# Substitutions in a minibinder against a Nudix hydrolase domain-containing protein

The target is a Nudix hydrolase domain-containing protein from Actinomycetota.

Target sequence: MEPVPTREAYAGRVIRVEVHSRPEGDHDVVRHPGAAAVLPLTPDGDVLLVRQLRPAIGQVLMEIPAGLLDQHEEDALSCAARELLEETGYRHETIEFLGGCFTSPGFTDEYIHLFVATTGPEPEAPPEEGIEVLRKPFREMVAAARSGRVRDAKTALAVLLADARGFGA

Starting binder sequence: MTKKEQAEEGAKVMKEKLEEAKAKGDKEKADKYEEQLAAFNFMLDLIDDNPNSEDVDLDLAELFKEYEELT

Predicted starting complex, target first:
């Protein structure tokens, strides 16, 4: 594909904003490094979540652990596993791919790879400083996602995909 | 009563009804009460985290409409 005239309107710590000049008008494009997220299931049937203050919406959400694909040569599975351990202190016993999604392709190339993991019953290390880890029954999360009450898209999608595959049954 | 107190009472009532339905072997009602109990428990965390959110208020209002149909 031939490049279109492009200028960088902003470069931040995570995202860059480009303006693409096209015949129909300018298109704002947010470039994102991508991410990996993991739904961690304990042997007791709980999901491990983290509380995230999201400045863009001014709310605290309960989310599955996730991290940016910003480390050289690290694949998405390795990123998901590392972020699970770093953020929650829980190590996976199994981990497998669930799928992925573009979060808002109308203006960003952000893509999130989704994994499901099984963990041990207890953490092996403390959670990352400043991170609050929550345990919620997987059945509760499924009910909340099915009723549209899980407002973080990657968390809702991972819960529903895992449920569809029979995890936590 | 505060929103949190209302949701806590809703969870308590749904838990009681769930146990009654299980004791009678009424699986259909037990499933409905269990889903409602799960919804109240999830909403309690959202209320604590986002006390002034209009989205949380709307979700809670819809949950209580469903609750009234079951009680």

Every structure and binding effect described here is predicted by computation, not measured.

## Design 1: E35T

E35 lies in helix 2 of the starting binder, our first reference, which has no reliably modelled position on the target. The predicted effect of E35T on binding is neutral. The placement stays uncertain, leaving no contacts to interpret, and the reference is unchanged.

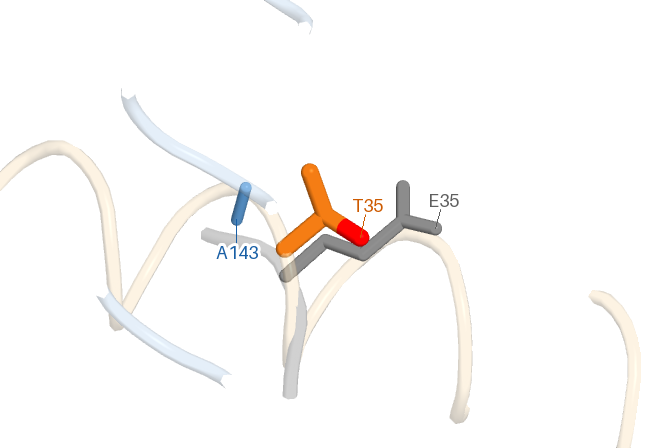
E35T near target A143, with the old side chain in gray, the new one in orange and target residues in blue. Only one of the repeated predictions is pictured each time, with dashes for its possible hydrogen bonds; some don't hold up in repeat predictions, and the text doesn't count them.

## Design 2: F42Y

F42, also in helix 2, has no contacts that can be assigned yet. Under F42Y, the interface is predicted to become stronger. The binder now takes a defined position, with Y42 against target M62, A144, R149 and V150. Tyrosine may suit this mostly nonpolar patch with its charged rim, though the contacts show no hydrogen bond from the added hydroxyl. This design becomes the reference.

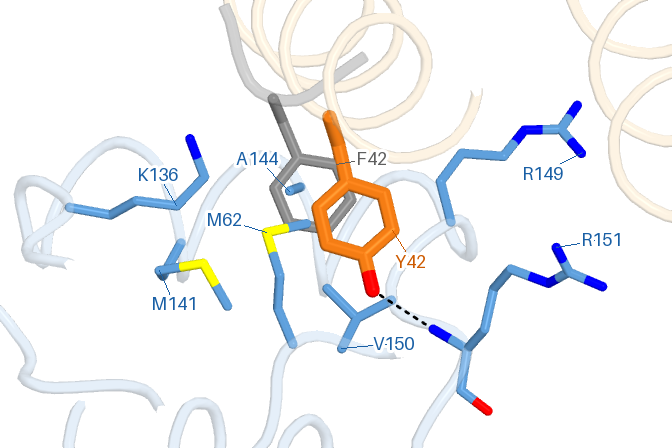
F42Y with target M62, A144, R149, V150 and their neighbors.

## Design 3: D55L

D55, in helix 3, hydrogen-bonds to target Q59. Once D55L is in the sequence, predicted affinity is about unchanged. L55 makes no lasting contact, but binder A38, L46 and N50 gain packing against target E140, M62 and V60, respectively. These gains may offset the lost bond. The reference keeps D55.

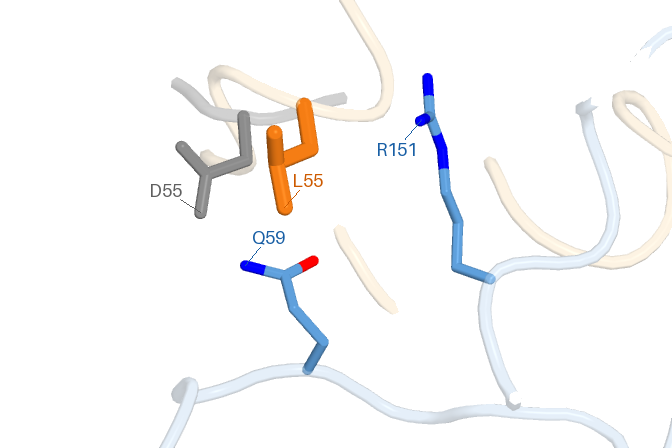
D55L with target Q59 and R151.

## Design 4: M43D

M43, in helix 2, has no persistent contact with the target. With M43D applied, binding is presumably reduced, and the binder loses its defined position. The contacts do not explain this. Methionine may support the binder's own fold, a role that a short, charged aspartate would fill poorly. M43 stays.

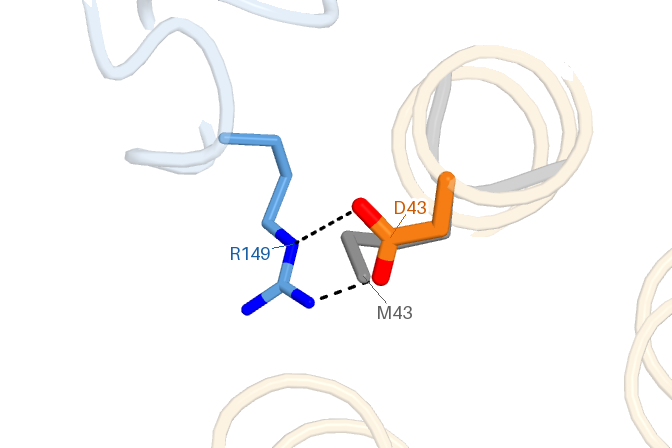
M43D near target R149.

## Design 5: E62W/E66A

In helix 3, E62 grazes target R149 and E66 forms a salt bridge with it. The computed effect of E62W/E66A is detrimental, with no dependable placement remaining. Removing both acids beside an arginine is a plausible cause, but so is the bulk of tryptophan, and the pair cannot be separated. Neither is kept.

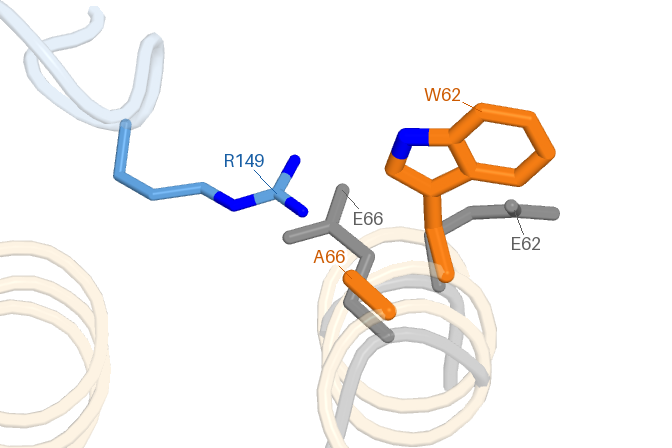
E62W/E66A with target R149.

## Design 6: A39E

A39, in helix 2, rests against target R149. Under A39E, the modelled interface becomes neither stronger nor weaker. E39 makes a salt bridge with R149, hydrogen-bonds to target S147 and touches A143, while binder A38 shifts from target A143 and A144 to E140. The new polar contacts may only repay the cost of shedding water and rearranging. The reference keeps A39.

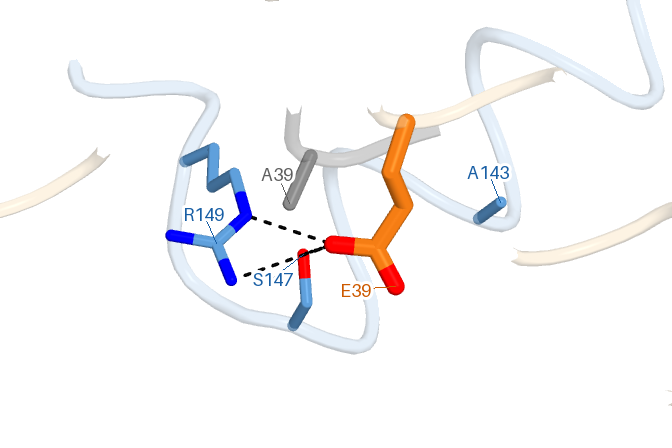
A39E with target A143, S147 and R149.

## Design 7: D49F

D49, in helix 2, forms a salt bridge with target R51 and lies against V60. Once D49F is in place, expected affinity is much the same. F49 spreads over the target strand residues R51, V60 and M62 and reaches L134. Nonpolar packing appears to compensate for the lost charge pair. D49 is retained.

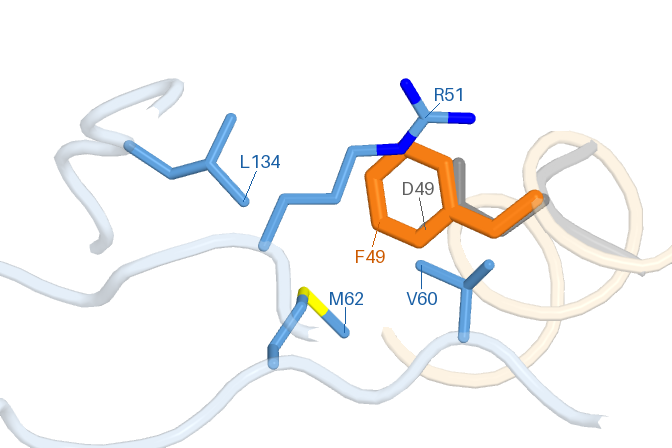
D49F with target R51, V60, M62 and L134.

## Design 8: E35R/A39K

Binder E35 leans on target R146, and A39 on R149. With E35R/A39K applied, predicted binding is reduced, and the binder can no longer be placed reliably. Both substitutions bring positive charge toward arginines, so repulsion is a likely reason, although neither can be blamed alone. The reference stands.

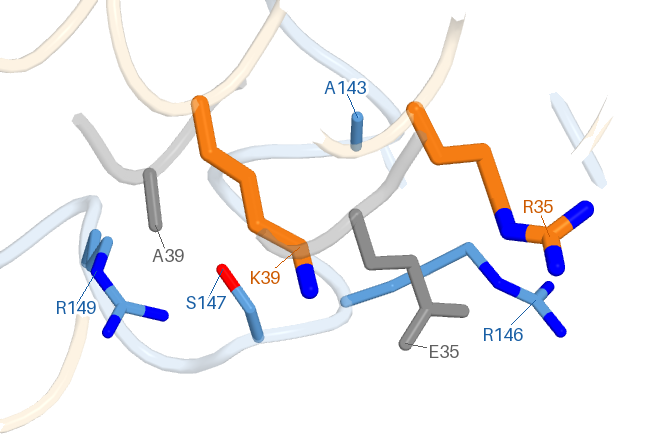
E35R/A39K with target A143, R146, S147 and R149.

## Design 9: E35A/L63E

E35 contacts target R146, while L63, in helix 3, brushes R149. The predicted effect of E35A/L63E is detrimental, leaving the binding position uncertain. Designs 3 and 7 lose the E35 contact at no net cost, which casts suspicion on replacing the nonpolar L63 with a charge. That remains an inference, and both substitutions are dropped.

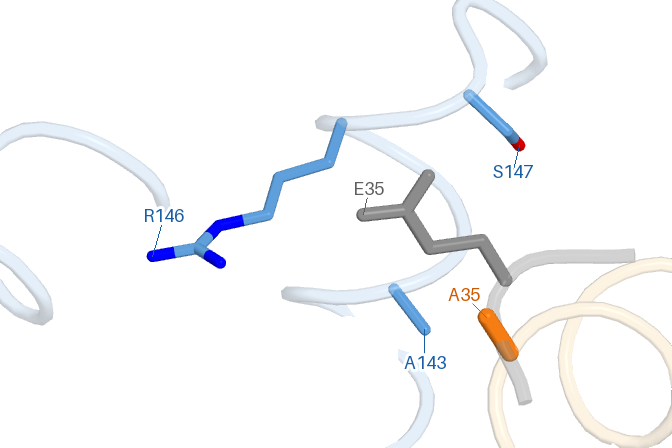
E35A with target A143, R146 and S147.

## Design 10: L63W

Here L63, with its light touch on target R149, changes alone. Under L63W, the interface is expected to become weaker, and the model finds no settled position for the binder. Tryptophan may be too large for the space beside this target loop, or may disturb the binder's helices. L63 stays.

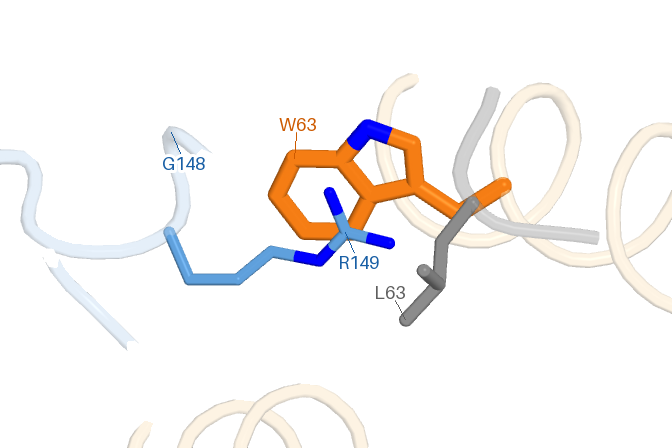
L63W with target G148 and R149.

## Design 11: D59Q

Binder D59, in helix 3, forms a salt bridge with target R151. Once D59Q is in the sequence, predicted affinity is lower. Q59 lies against target R149 instead, and a new salt bridge between binder D45 and target R51 does not make up the difference. The negative charge facing R151 probably matters, so D59 remains.

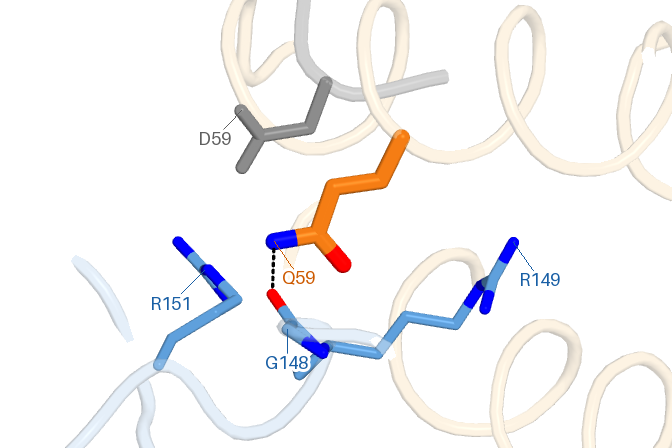
D59Q with target G148, R149 and R151.

## Design 12: Y42L

Y42 sits against target M62, A144, R149 and V150. With Y42L applied, binding is presumably maintained. L42 keeps R149 and V150 but lets go of M62 and A144, while binder E35 gains target A143. Neither a ring nor a hydroxyl seems essential, and the contacts leave open why phenylalanine fares worse. The reference keeps Y42.

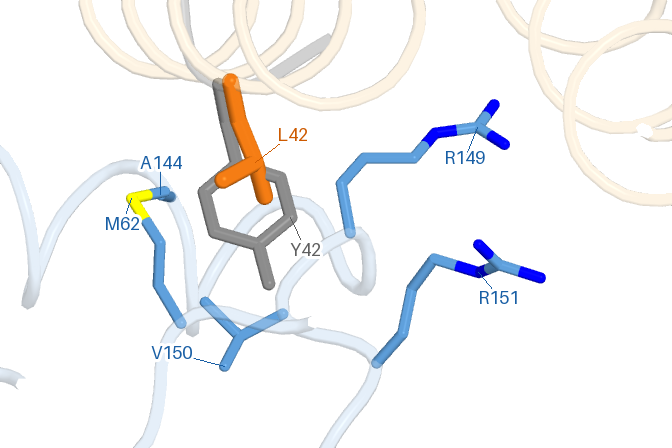
Y42L with target M62, A144, R149, V150 and R151.

## Design 13: D49Y/N50L

D49 pairs with target R51 and touches V60. N50, in the following loop, lies against target Q59 and hydrogen-bonds to the backbone of V60. The computed effect of D49Y/N50L is strongly detrimental, and the defined placement disappears. Since position 49 tolerates phenylalanine, the loss of N50's hydrogen bond is a suspect, perhaps compounded by the loss of the salt bridge. Neither substitution is kept.

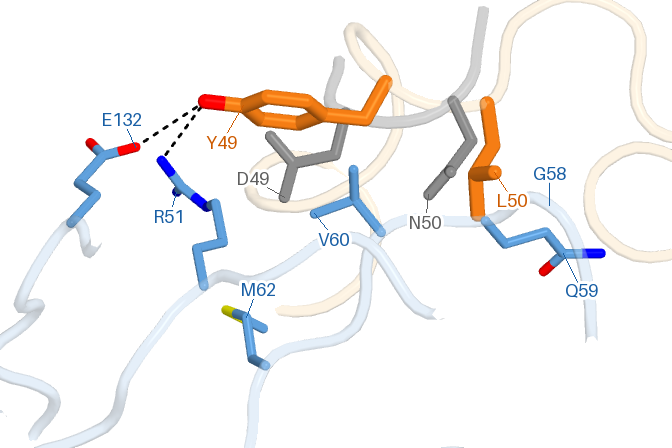
D49Y/N50L with target R51, Q59, V60, M62 and their neighbors.

## Design 14: E34F/K65A

E34, in helix 2, only skims target A143, and K65, in helix 3, has no stable target contact. Under E34F/K65A, the predicted interface becomes stronger. F34 lies along the target helix at R139, E140 and A143, while A65 stays clear of the target. Binder A38 moves onto E140, L46 gains target M62, and D45 gains a hydrogen bond to R51 involving the backbone.

A ring covering the nonpolar stems of charged side chains is a plausible source of the gain, but K65A could help by favoring the binder's helix. Both pass into the new reference.

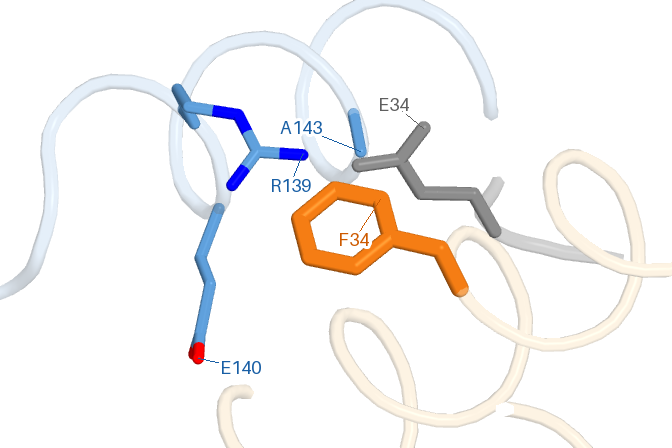
E34F with target R139, E140 and A143.

## Design 15: A38L

A38, one helical turn from F34, rests on target E140. Once A38L is introduced, expected affinity is lower. L38 reaches target R139, E140 and A143, but F34 loses E140 and A143, binder N41 loses its hydrogen bond to E140, and binder D45 comes close to that same acid. The larger side chain seems to displace its neighbors' contacts. A38 stays.

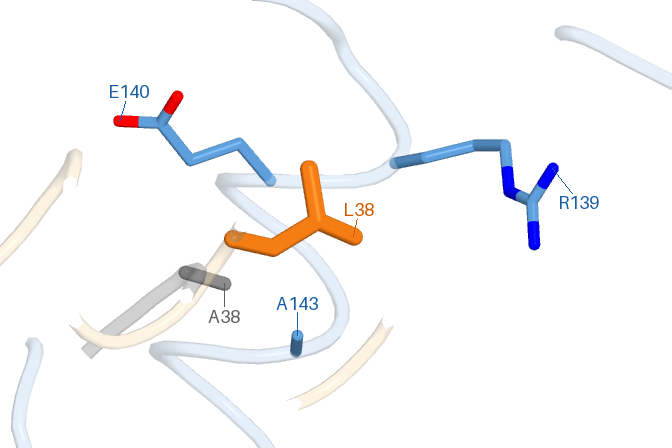
A38L with target R139, E140 and A143.

## Design 16: E62D/L63V

Binder E62 is marginally in contact with target R149 and R151, and L63 now lies against R149. With E62D/L63V applied, predicted binding is maintained. D62 forms a salt bridge with R149, and V63 preserves the packing. Keeping an acid and a modest aliphatic side chain may be enough here. The reference is unchanged.

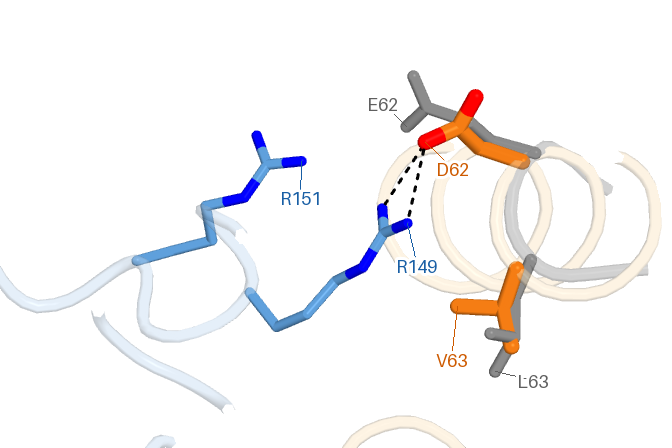
E62D/L63V with target R149 and R151.

## Design 17: N50R

N50 lies against target Q59 and V60 and hydrogen-bonds to the V60 backbone. The predicted effect of N50R is detrimental. R50 touches and hydrogen-bonds to Q59 but gives up V60, while binder S53 loses its packing on Q59 and D55 its hydrogen bond. Arginine is probably too long to reproduce asparagine's close fit to the strand. It is not adopted.

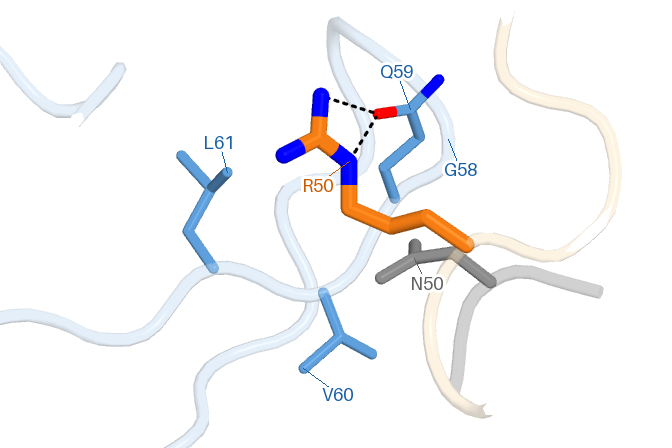
N50R with target G58, Q59, V60 and L61.

## Design 18: N50L

The same N50, bonded to the backbone of target V60, now becomes a nonpolar residue of similar size. Under N50L, the modelled interface becomes weaker. L50 holds no lasting contact, and binder S53 and D55 lose target Q59, although L46 gains target L61 and P51 gains Q59. Every variant at position 50 lacks the backbone hydrogen bond and is predicted to bind worse, which suggests that this bond anchors the loop. N50 stays.

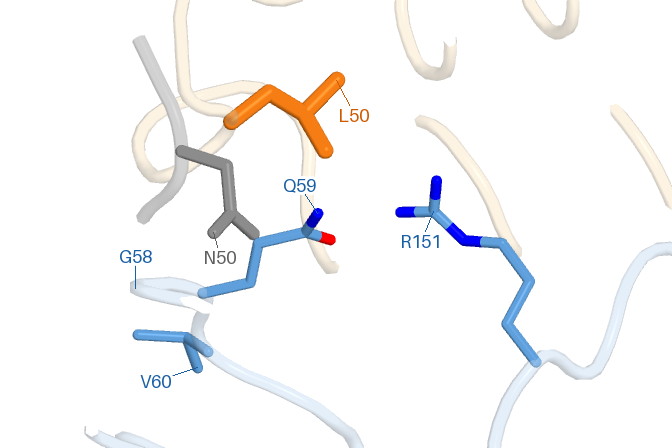
N50L with target G58, Q59, V60 and R151.

## Design 19: D55L

D55 hydrogen-bonds to target Q59 and lies against it, now in a reference carrying E34F/K65A. Once D55L is in this sequence, predicted affinity is higher. L55 only grazes Q59, binder A39 regains target R149, and D49 moves near the like-charged target E132. These contacts do not readily explain the gain. The substitution is neutral in design 3, so its effect appears to depend on the rest of the sequence. This design becomes the reference.

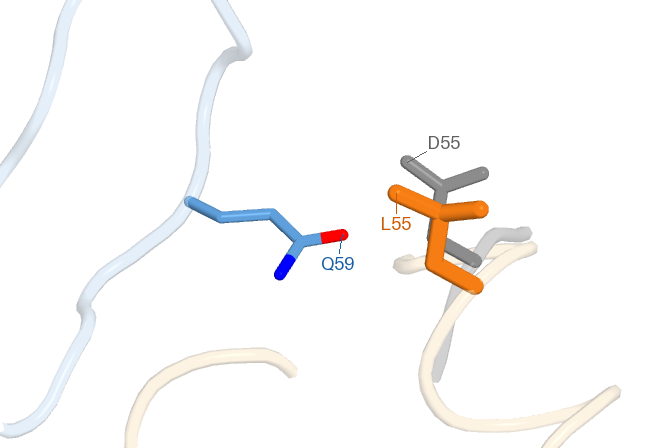
D55L with target Q59.

## The resulting binder

Design 19 is the best overall and carries E34F/F42Y/D55L/K65A. It is predicted to bind far better than the starting binder, with a confidently modelled interface.

Final binder sequence: MTKKEQAEEGAKVMKEKLEEAKAKGDKEKADKYFEQLAAFNYMLDLIDDNPNSELVDLDLAELFAEYEELT

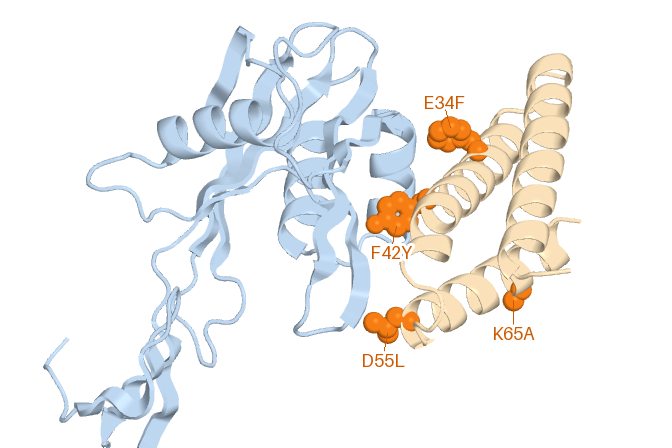
The final complex, with the target in pale blue, the binder in pale orange and the side chains that differ from the start as orange spheres.

## What this target wants from a binder

The predictions favor tyrosine at binder position 42, against target M62, M141, A144, R149 and V150, with L46 also covering M62. Leucine at 42 does about as well where tested. Along the target helix, they favor F34 (introduced together with A65) over R139 and E140, a small residue at 38, and N41 hydrogen-bonded to E140.

At the target strands, the favored arrangement has binder N50 bonded to the V60 backbone, S53 to Q59, and D45 paired with K136. Position 49 accepts either aspartate or phenylalanine beside target R51. Leucine at 55 is favored in the later background, despite little direct contact.

Facing the target's arginine-bearing loop, the predictions favor acids, with binder D59 at R151 and E66 at R149, and a modest aliphatic residue at 63. They disfavor adding positive charges at 35 and 39 together, removing the acid at 59 or those at 62 and 66 together, placing leucine at 38 or tryptophan at 63, putting aspartate in place of M43, and exchanging N50 for arginine or leucine.